User: My target is the ATP pyrophosphatase domain of glutamine-hydrolyzing GMP synthase from Brucella melitensis biotype 1, and I have a 91-residue minibinder.

Target sequence: WTMGAYREQAVEAIRKQVGSGKVICALSGGVDSSVAALLAHEAVGDQLTCILVDHGLMRKDEVQQVVEMFREHYNLPLILVDASDRFIGALEGESDPEKKRKTIGRLFIEVFEEEARKLGGADFLVQGTLYPDVIESVSFTGGPSVTIKSHHNVGGLPERMKMQLVEPLRELFKDEVRLLGKELGLPDSFIGR

Starting binder: GRSPEEEFKLYREIAFELIALFDLSEDELDQILRVLAERALERGITREDVERYSREGLEEMARVSGNPRFSAAGRADILAKTLAFYDELSQ

Here is the predicted structure of the unmutated complex.
């Protein structure tokens, strides 16, 4: 058993699960989300689009590094959304901490869904970034499906995208994710940040 | 316009909500907290105020988030890291 063997098994499993469907991934700019996206990209190519939302808490060099790596090195479809002014502006004048928190959560989800809808929607969401409480499973016909949870009380988000979850990193420990990143060609400087 | 303190508090809200929304690695958590500390220094927020404002935000997140990053141990870790990055960047 090697990381190379795991990589091949994960790629094949993703390919079988997704078929010809559309896949999206929410990038955080970190290693875990990047490794998940790279595995999915190897499996399904341009069926995957990654969405990176710059909310104002990312370093400029970090954003540029991720964008260059994905677009130029891996030729992976990536949408960068510069939303920092939108996040700060939406909180202006609101003094209620609970309303501020709901507004931030809502904005992130709204930006993500807006970009996904421009792509014509999506059938699958790559898990590797969003905290499990944000995602919930909803079975309508006995098959797995997920929705971005409203229990973070994102407020004013009446429509949800129903997608199936792709979980390529679910059974890996953090050290194994780093090793898989190296197997996928991520530079040591990115992995060891 | 917003005061420097108000702007820092908005960045704090964003940072802590990102921690609540994402399943972050330690490196990703560190990156967010380092940027938060940087935003405080850019705005002239004192170390005492960074500590006070961060404690206030963390206590709020403990009441509303199920993310284990906001457990008692997680909040202590976030606070300690934020202040450590602030001290490092201010040198």
């Amino acid at each position: 058993w090697t990381m190379g063997a795991y990589r091949e098994q994960a790629v094949e499993a993703i390919r079988k699960q997704v078929g010809s469907g559309k896949v999206i991934c929410a990038l955080s700019g970190g290693v875990d989300s990047s490794v998940a996206a790279l595995l999915a990209h190897e499996a399904v190519g341009d069926q995957l689009t990654c969405i990176l939302v710059d909310h104002g808490l990312m370093r400029k060099d970090e954003v540029q590094q991720v964008v260059e790596m994905f677009r130029e090195h891996y030729n992976l479809p990536l949408i960068l959304v510069d939303a920092s002014d939108r996040f700060i502006g939406a909180l202006e004048g609101e003094s209620d901490p609970e309303k501020k928190r709901k507004t931030i959560g809502r904005l992130f989800i709204e930006v993500f869904e807006e970009e996904a809808r421009k792509l014509g929607g999506a059938d699958f969401l790559v898990q590797g970034t969003l905290y499990p409480d944000v995602i919930e499973s909803v079975s309508f016909t006995g098959g797995p499906s997920v929705t971005i949870k409203s229990h973070h009380n994102v407020g004013g988000l009446p429509e949800r995208m129903k997608m199936q979850l792709v979980e390529p990193l679910r059974e890996l420990f953090k050290d194994e994710v780093r090793l898989l990143g190296k197997e996928l060609g991520l530079p040591d400087s990115f992995i060891g940040r | 316009g917003r005061s420097p303190e108000e702007e820092f508090k908005l960045y704090r809200e964003i940072a802590f909500e990102l921690i609540a929304l994402f399943d972050l690695s330690e490196d990703e958590l560190d990156q967010i907290l380092r940027v938060l500390a940087e935003r405080a220094l850019e705005r002239g927020i004192t170390r005492e105020d960074v500590e006070r404002y961060s404690r206030e935000g963390l206590e709020e997140m403990a009441r509303v988030s199920g993310n284990p990053r906001f457990s008692a141990a997680g909040r202590a870790d976030i606070l300690a890291k934020t202040l450590a990055f602030y001290d490092e960047l201010s040198q």

What is the site like?

Reply: It combines hydrophobic target residues, including Leu57, Phe87, Ile104 and Phe108, with charged ones such as Glu92, Lys100 and Arg101. The binder meets it with three helices and their loops. All structures and outcomes here are computed, and none is measured.

User: Does changing the binder's leucine 18 to alanine and glutamate 28 to methionine weaken or strengthen binding?

Reply: It weakens predicted binding, so the start remains the running best. Ala18 touches target Phe108 instead of His55 and Leu57, Met28 loses the hydrogen bonds to target Ser28 and Gly30, and the binder shifts. Either substitution could be responsible.

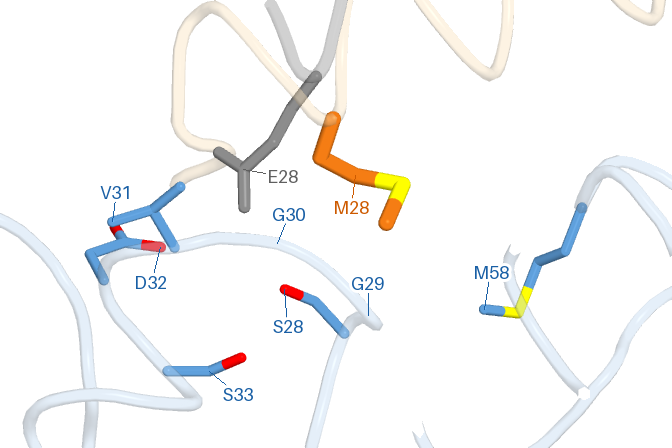
Glutamate 28 to methionine, with the old side chain gray, the new one orange and target residues, including Ser28 and Gly30, blue. The close-ups each come from a single predicted structure, whose polar contacts are dashed; the text follows the consensus of the predictions, so the two can differ.

User: How would alanine 20 to leucine and glycine 66 to valine change the interaction?

Reply: They likely wouldn't change it, and neither is kept. Leu20 reaches target Arg101, while Val66 makes no lasting contact. Binder Met61 leaves that same arginine, which may offset the gain.

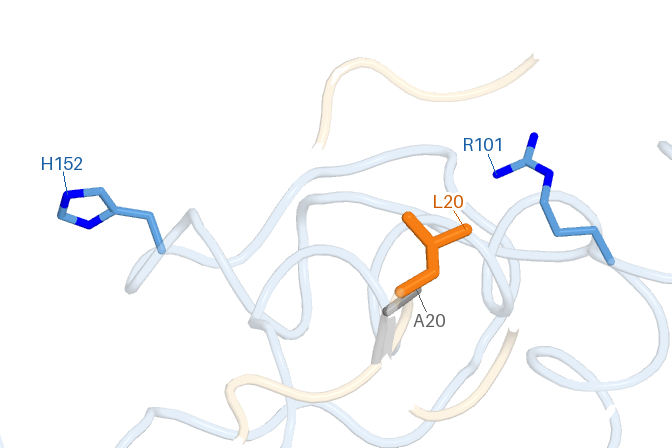
Alanine 20 to leucine, with target Arg101 and His152.

User: Would you expect glutamate 13 to aspartate, leucine 18 to methionine and serine 71 to threonine to destabilise the complex?

Reply: No, predicted stability stays about the same, and the running best stands. Asp13 adds a salt bridge to target Lys100, and Met18, still hydrophobic, keeps target His55 while exchanging Leu57 for Phe108. Position 71 stays out of contact.

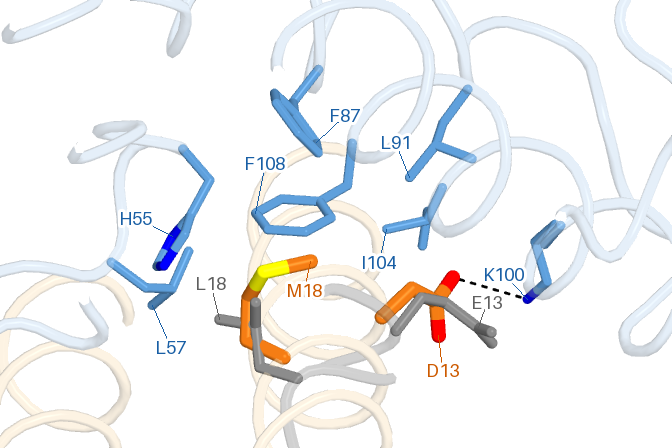
Leucine 18 to methionine and glutamate 13 to aspartate, with target His55, Lys100 and Phe108.

User: So if I change arginine 2 to asparagine, glutamate 28 to arginine and arginine 39 to glutamate, does binding go down?

Reply: Yes, predicted binding drops sharply. The original residues form a salt bridge with target Glu92 and hydrogen bonds with target Ser28, Gly30 and Gly56. Removing one charge and reversing two may disrupt these, but the mutant cannot be placed reliably enough to tell.

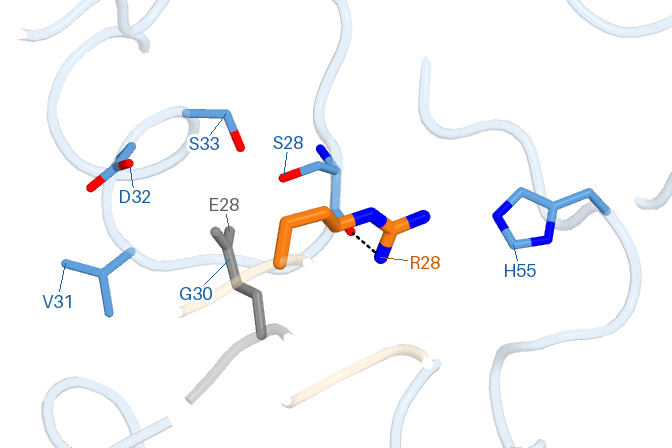
Glutamate 28 to arginine, with target Ser28, Gly30 and Asp32.

User: Relative to the running best, what is expected from arginine 2 to proline and leucine 21 to alanine?

Reply: Binding is expected to be impaired. Pro2 gives up the salt bridge to target Glu92. Ala21 keeps its backbone hydrogen bond to target Tyr131 but no longer reaches Phe108, Val134 or His152. Either loss could matter.

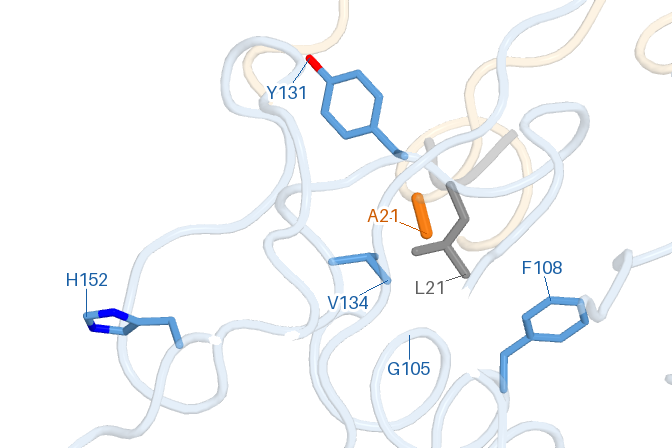
Leucine 21 to alanine, with target Phe108, Tyr131 and Val134.

User: Does binding get worse or better with glutamate 17 to histidine and glutamate 28 to aspartate?

Reply: Better, by prediction, and this mutant becomes the running best. His17 keeps target Ile104 and trades Gly105 for Lys100 and Arg101. The shorter Asp28 loses its hydrogen bonds and remains near the target's acidic Asp32. Histidine therefore seems the likelier contributor, though it isn't tested alone.

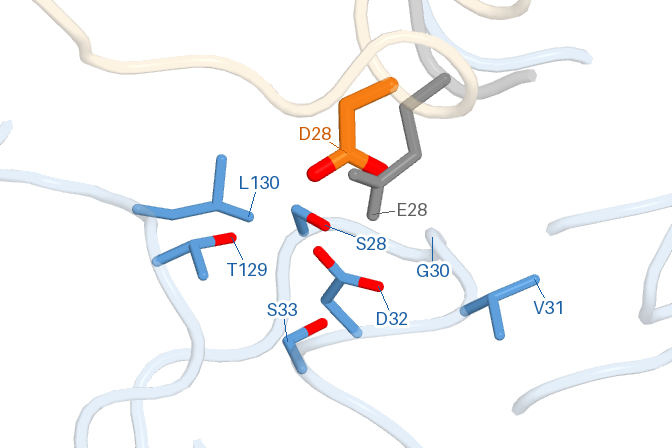
Glutamate 28 to aspartate, with target Ser28, Gly30 and Asp32.

User: Do leucine 10 to isoleucine and valine 35 to phenylalanine weaken or strengthen binding?

Reply: They greatly weaken modelled binding. Ile10 retains target Ile88 and Leu91, while Phe35 keeps target Leu57 and Met58 but loses Arg59. Binder Ile14 and Ala15 also shed contacts. Perhaps the ring is too bulky, or isoleucine's branching unsettles the first helix.

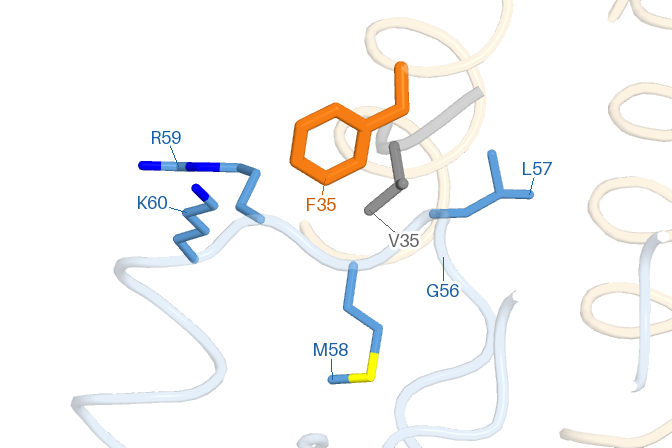
Valine 35 to phenylalanine, with target Leu57, Met58 and Arg59.

User: How would tyrosine 11 to glutamine, isoleucine 14 to phenylalanine and valine 64 to isoleucine change the interaction?

Reply: They are predicted to weaken it severely. Gln11 loses target Gly56 and Ile88 and only grazes Leu57. Phe14 leaves target Phe87, Ile88 and Leu91 for His55, and Ile64 moves from target Pro97 to Arg101. The whole binder shifts, possibly because the ring cannot fit where isoleucine sits.

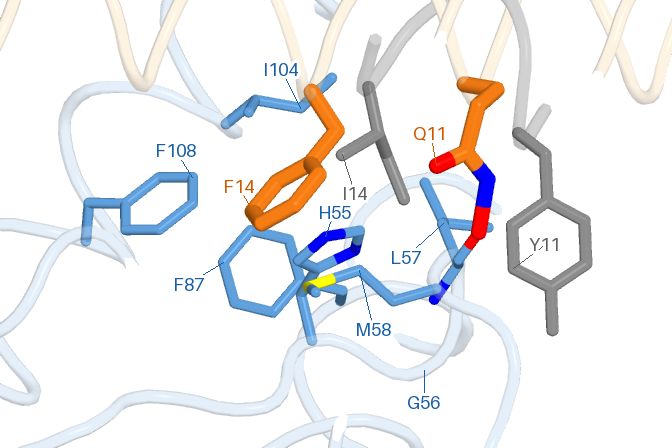
Isoleucine 14 to phenylalanine and tyrosine 11 to glutamine, with target His55, Leu57 and Phe87.

User: Would valine 35 to glutamine and glutamate 60 to tyrosine destabilise the complex?

Reply: Yes, the modelled complex is destabilised. Gln35 hydrogen-bonds to target Glu62 but brings a polar group beside Leu57 and Met58. On the third helix, Tyr60 meets target Glu98 and Arg101, forfeiting a salt bridge to Lys100. The binder shifts, and either substitution may contribute.

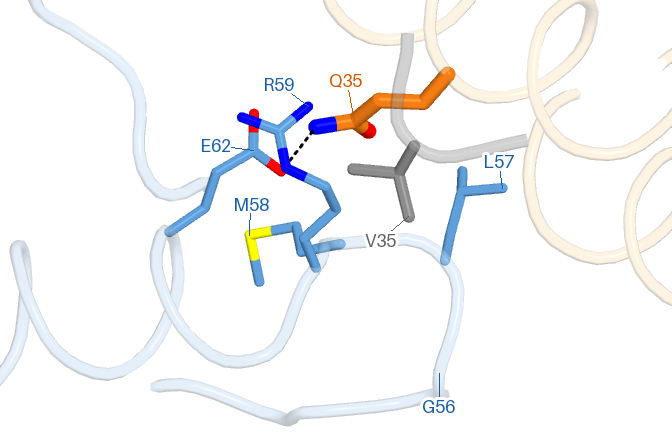
Valine 35 to glutamine, with target Leu57, Met58 and Glu62.

User: If I change glutamate 13 to aspartate, isoleucine 14 to leucine and aspartate 28 to glutamate, does binding go down?

Reply: No, predicted binding goes up, and all three enter the running best. Asp13 preserves the salt bridge to target Lys100. Leu14 exchanges target Leu91 for Ile104 within the hydrophobic patch, and Glu28 again hydrogen-bonds to target Ser28. Better fit and longer reach may both help.

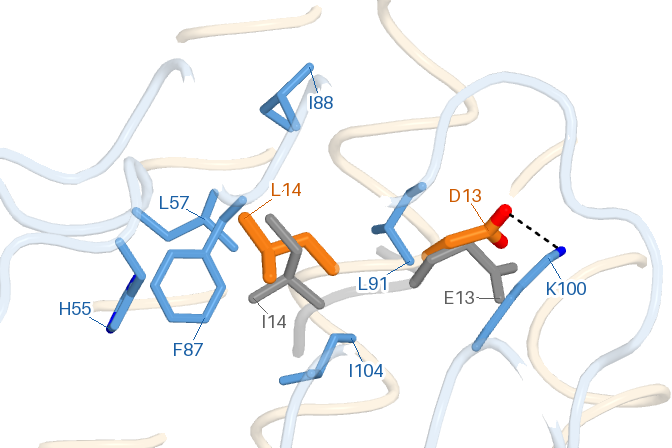
Isoleucine 14 to leucine and glutamate 13 to aspartate, with target Phe87, Lys100 and Ile104.

User: What is the expected outcome of arginine 2 to alanine, leucine 18 to glutamine and arginine 39 to tyrosine?

Reply: Predicted binding is heavily impaired relative to the running best. Ala2 loses the salt bridge to target Glu92, and Tyr39 the hydrogen bond to target Gly56. Gln18 hydrogen-bonds to target His55 but leaves Leu57 and Phe108, plausibly a poor exchange.

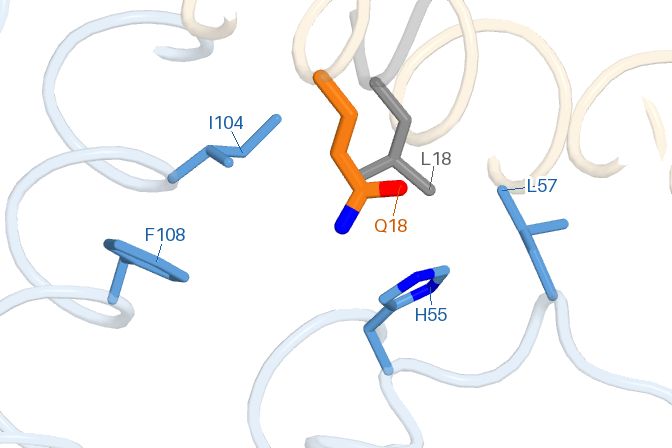
Leucine 18 to glutamine, with target His55, Leu57 and Phe108.

User: Is binding worse or better with histidine 17 to isoleucine and alanine 20 to isoleucine?

Reply: Better, the predictions say, and both join the running best. Like histidine, Ile17 lies against target Lys100, Arg101 and Ile104. Ile20 reaches target Arg101, whereas alanine only brushes Asp133. Lysine and arginine have long hydrocarbon stems, which may explain why nonpolar residues suit this charged surface.

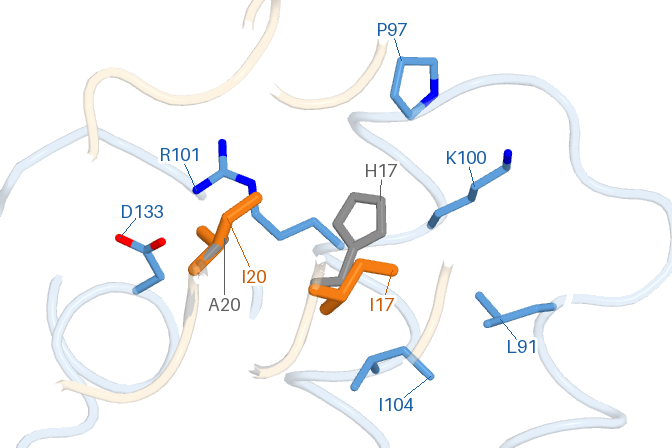
Histidine 17 to isoleucine and alanine 20 to isoleucine, with target Lys100, Arg101 and Ile104.

User: Do leucine 14 to valine, leucine 21 to aspartate and leucine 24 to methionine weaken or strengthen binding?

Reply: Neither; computed binding is steady, and none is kept. Val14 loses target Phe87 and Ile104. Asp21 replaces leucine's packing with a salt bridge to target Arg101, which may compensate. Position 24 has no consistent partner either way.

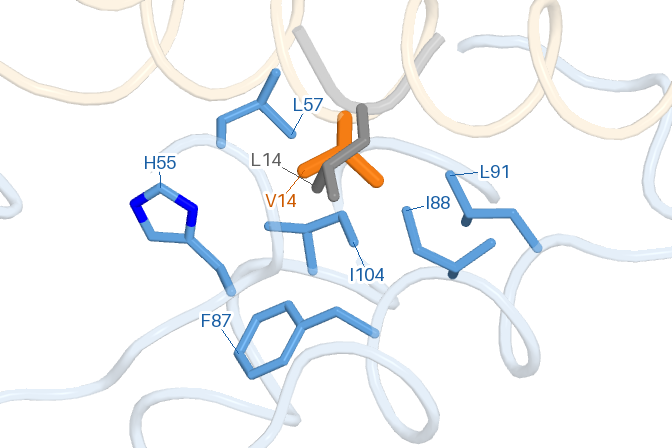
Leucine 14 to valine, with target Leu57, Phe87 and Ile104.

User: How would leucine 18 to methionine, arginine 39 to lysine and glycine 66 to arginine change the interaction?

Reply: Little change is predicted, so the running best stays. Met18 holds target His55 and Phe108 without Leu57, Lys39 loses the hydrogen bond to target Gly56, and Arg66 finds no partner. These losses appear tolerable.

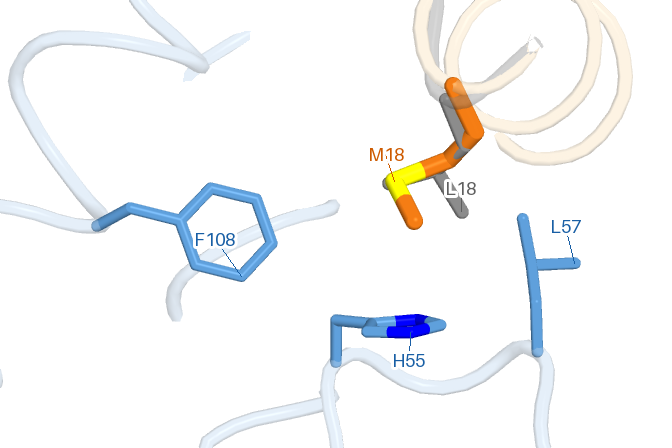
Leucine 18 to methionine, with target His55, Leu57 and Phe108.

User: Would you expect tyrosine 11 to arginine, isoleucine 17 to threonine and leucine 18 to methionine to destabilise the complex?

Reply: Yes, that is the prediction. Arg11 keeps tyrosine's partners and adds a hydrogen bond to target Gly56, but Thr17 loses target Lys100 and Met18 loses target Leu57. Since Met18 is tolerated in other mutants, the smaller, more polar threonine is a reasonable suspect.

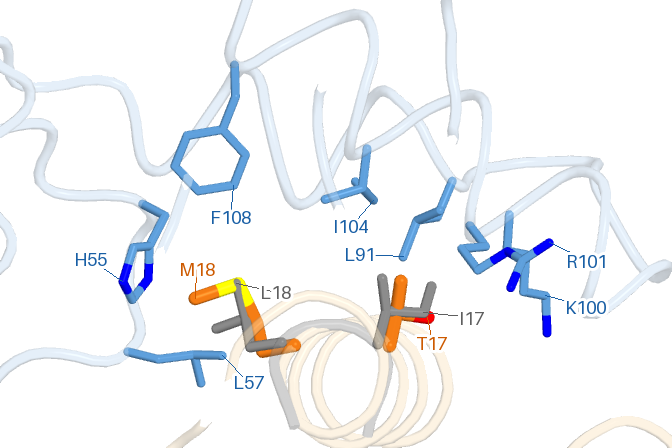
Isoleucine 17 to threonine and leucine 18 to methionine, with target Leu57, Lys100 and Ile104.

User: So if I change leucine 18 to asparagine and glutamate 26 to tyrosine, does binding go down?

Reply: Yes, it is predicted to drop. Asn18 hydrogen-bonds to target His55 but gives up Leu57 and Phe108. Position 26 makes no regular contact before or after, which points to lost hydrophobic packing at 18.

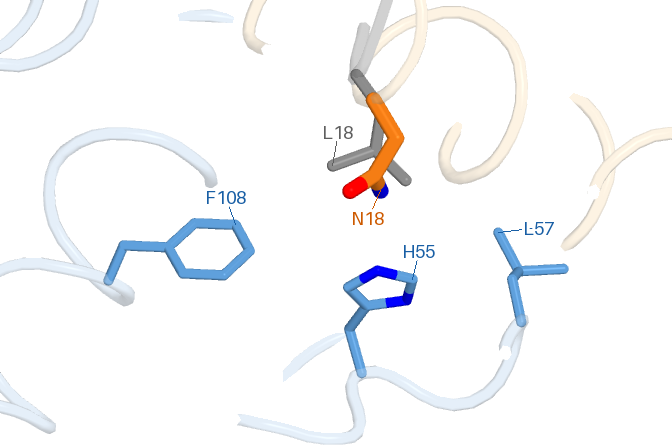
Leucine 18 to asparagine, with target His55, Leu57 and Phe108.

User: Relative to the running best, what is expected from leucine 18 to isoleucine, valine 64 to isoleucine and serine 65 to threonine?

Reply: Expected binding is comparable, and none is carried forward. Ile18 retains only target His55, while Ile64 extends from target Pro97 to Glu98 and Arg101, perhaps balancing the loss. Position 65 stays off the interface.

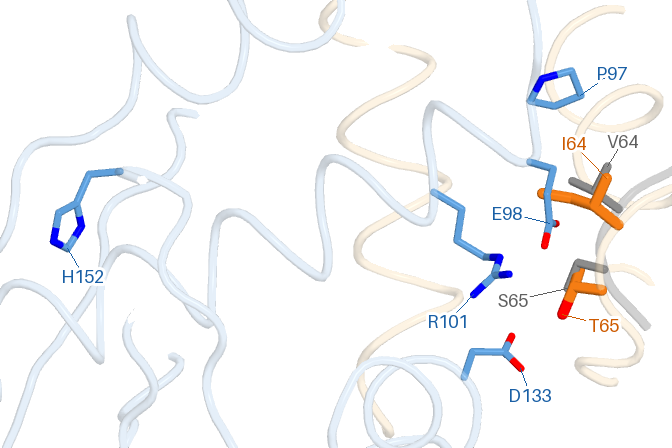
Valine 64 to isoleucine and serine 65 to threonine, with target Pro97, Glu98 and Arg101.

User: Does binding get worse or better with tyrosine 11 to arginine, isoleucine 20 to alanine and glutamine 31 to arginine?

Reply: Most likely neither, by prediction, so the running best is unchanged. Arg11 trades packing against target Leu57 and Ile88 for a hydrogen bond to Gly56, and Ala20 loses target Arg101. A new salt bridge from Arg31 to target Glu62 may make up the difference, despite target Arg193 nearby.

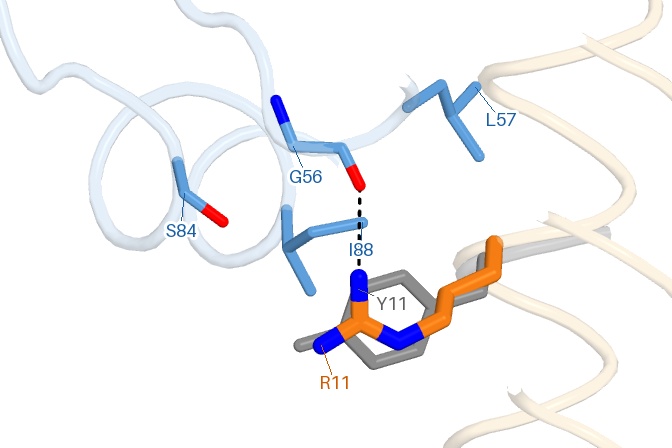
Tyrosine 11 to arginine, with target Gly56, Leu57 and Ile88.

User: Which design is best overall?

Reply: The one carrying glutamate 13 to aspartate, isoleucine 14 to leucine, glutamate 17 to isoleucine and alanine 20 to isoleucine. Its predicted binding is far better than the start's, and its interface is modelled with confidence.

Final binder: GRSPEEEFKLYRDLAFILIILFDLSEDELDQILRVLAERALERGITREDVERYSREGLEEMARVSGNPRFSAAGRADILAKTLAFYDELSQ

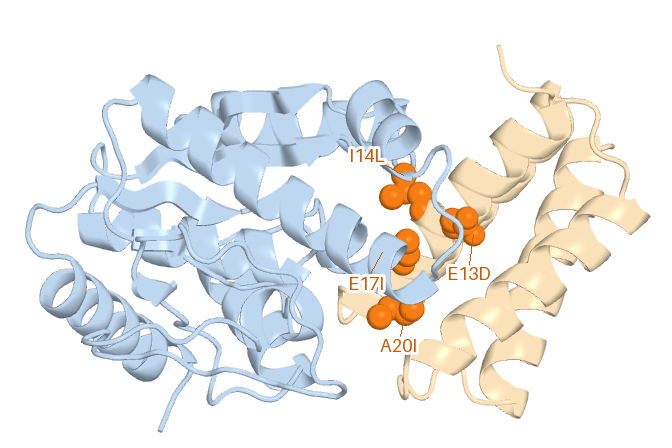
The final complex, with the target pale blue, the binder pale orange and side chains that differ from the start as orange spheres.

User: What does this target want from a binder?

Reply: The predictions favor an aliphatic face on the binder's first helix, though every mutant combines substitutions, so individual preferences are inferred. Leu10, Leu14 and Leu18 cover the target patch around Leu57, Ile88 and Phe108. Position 14 also tolerates valine, and 18 methionine or isoleucine. Ile17 suits the stems of target Lys100 and Arg101, while Ile20 seems less essential.

Around that core, they favor salt bridges from binder Arg2 to target Glu92 and from binder Asp13 and Glu60 to target Lys100. On the second helix, they favor an acidic residue at 28 and compact Val35 against target Leu57.

They disfavor mutants with phenylalanine at 14 or 35, glutamine at 35, threonine at 17, alanine or an amide at 18, or no arginine at 2. Lost packing sometimes appears to be offset by a new salt bridge, but a hydrogen bond at 18 looks like a poor replacement for a hydrophobic side chain.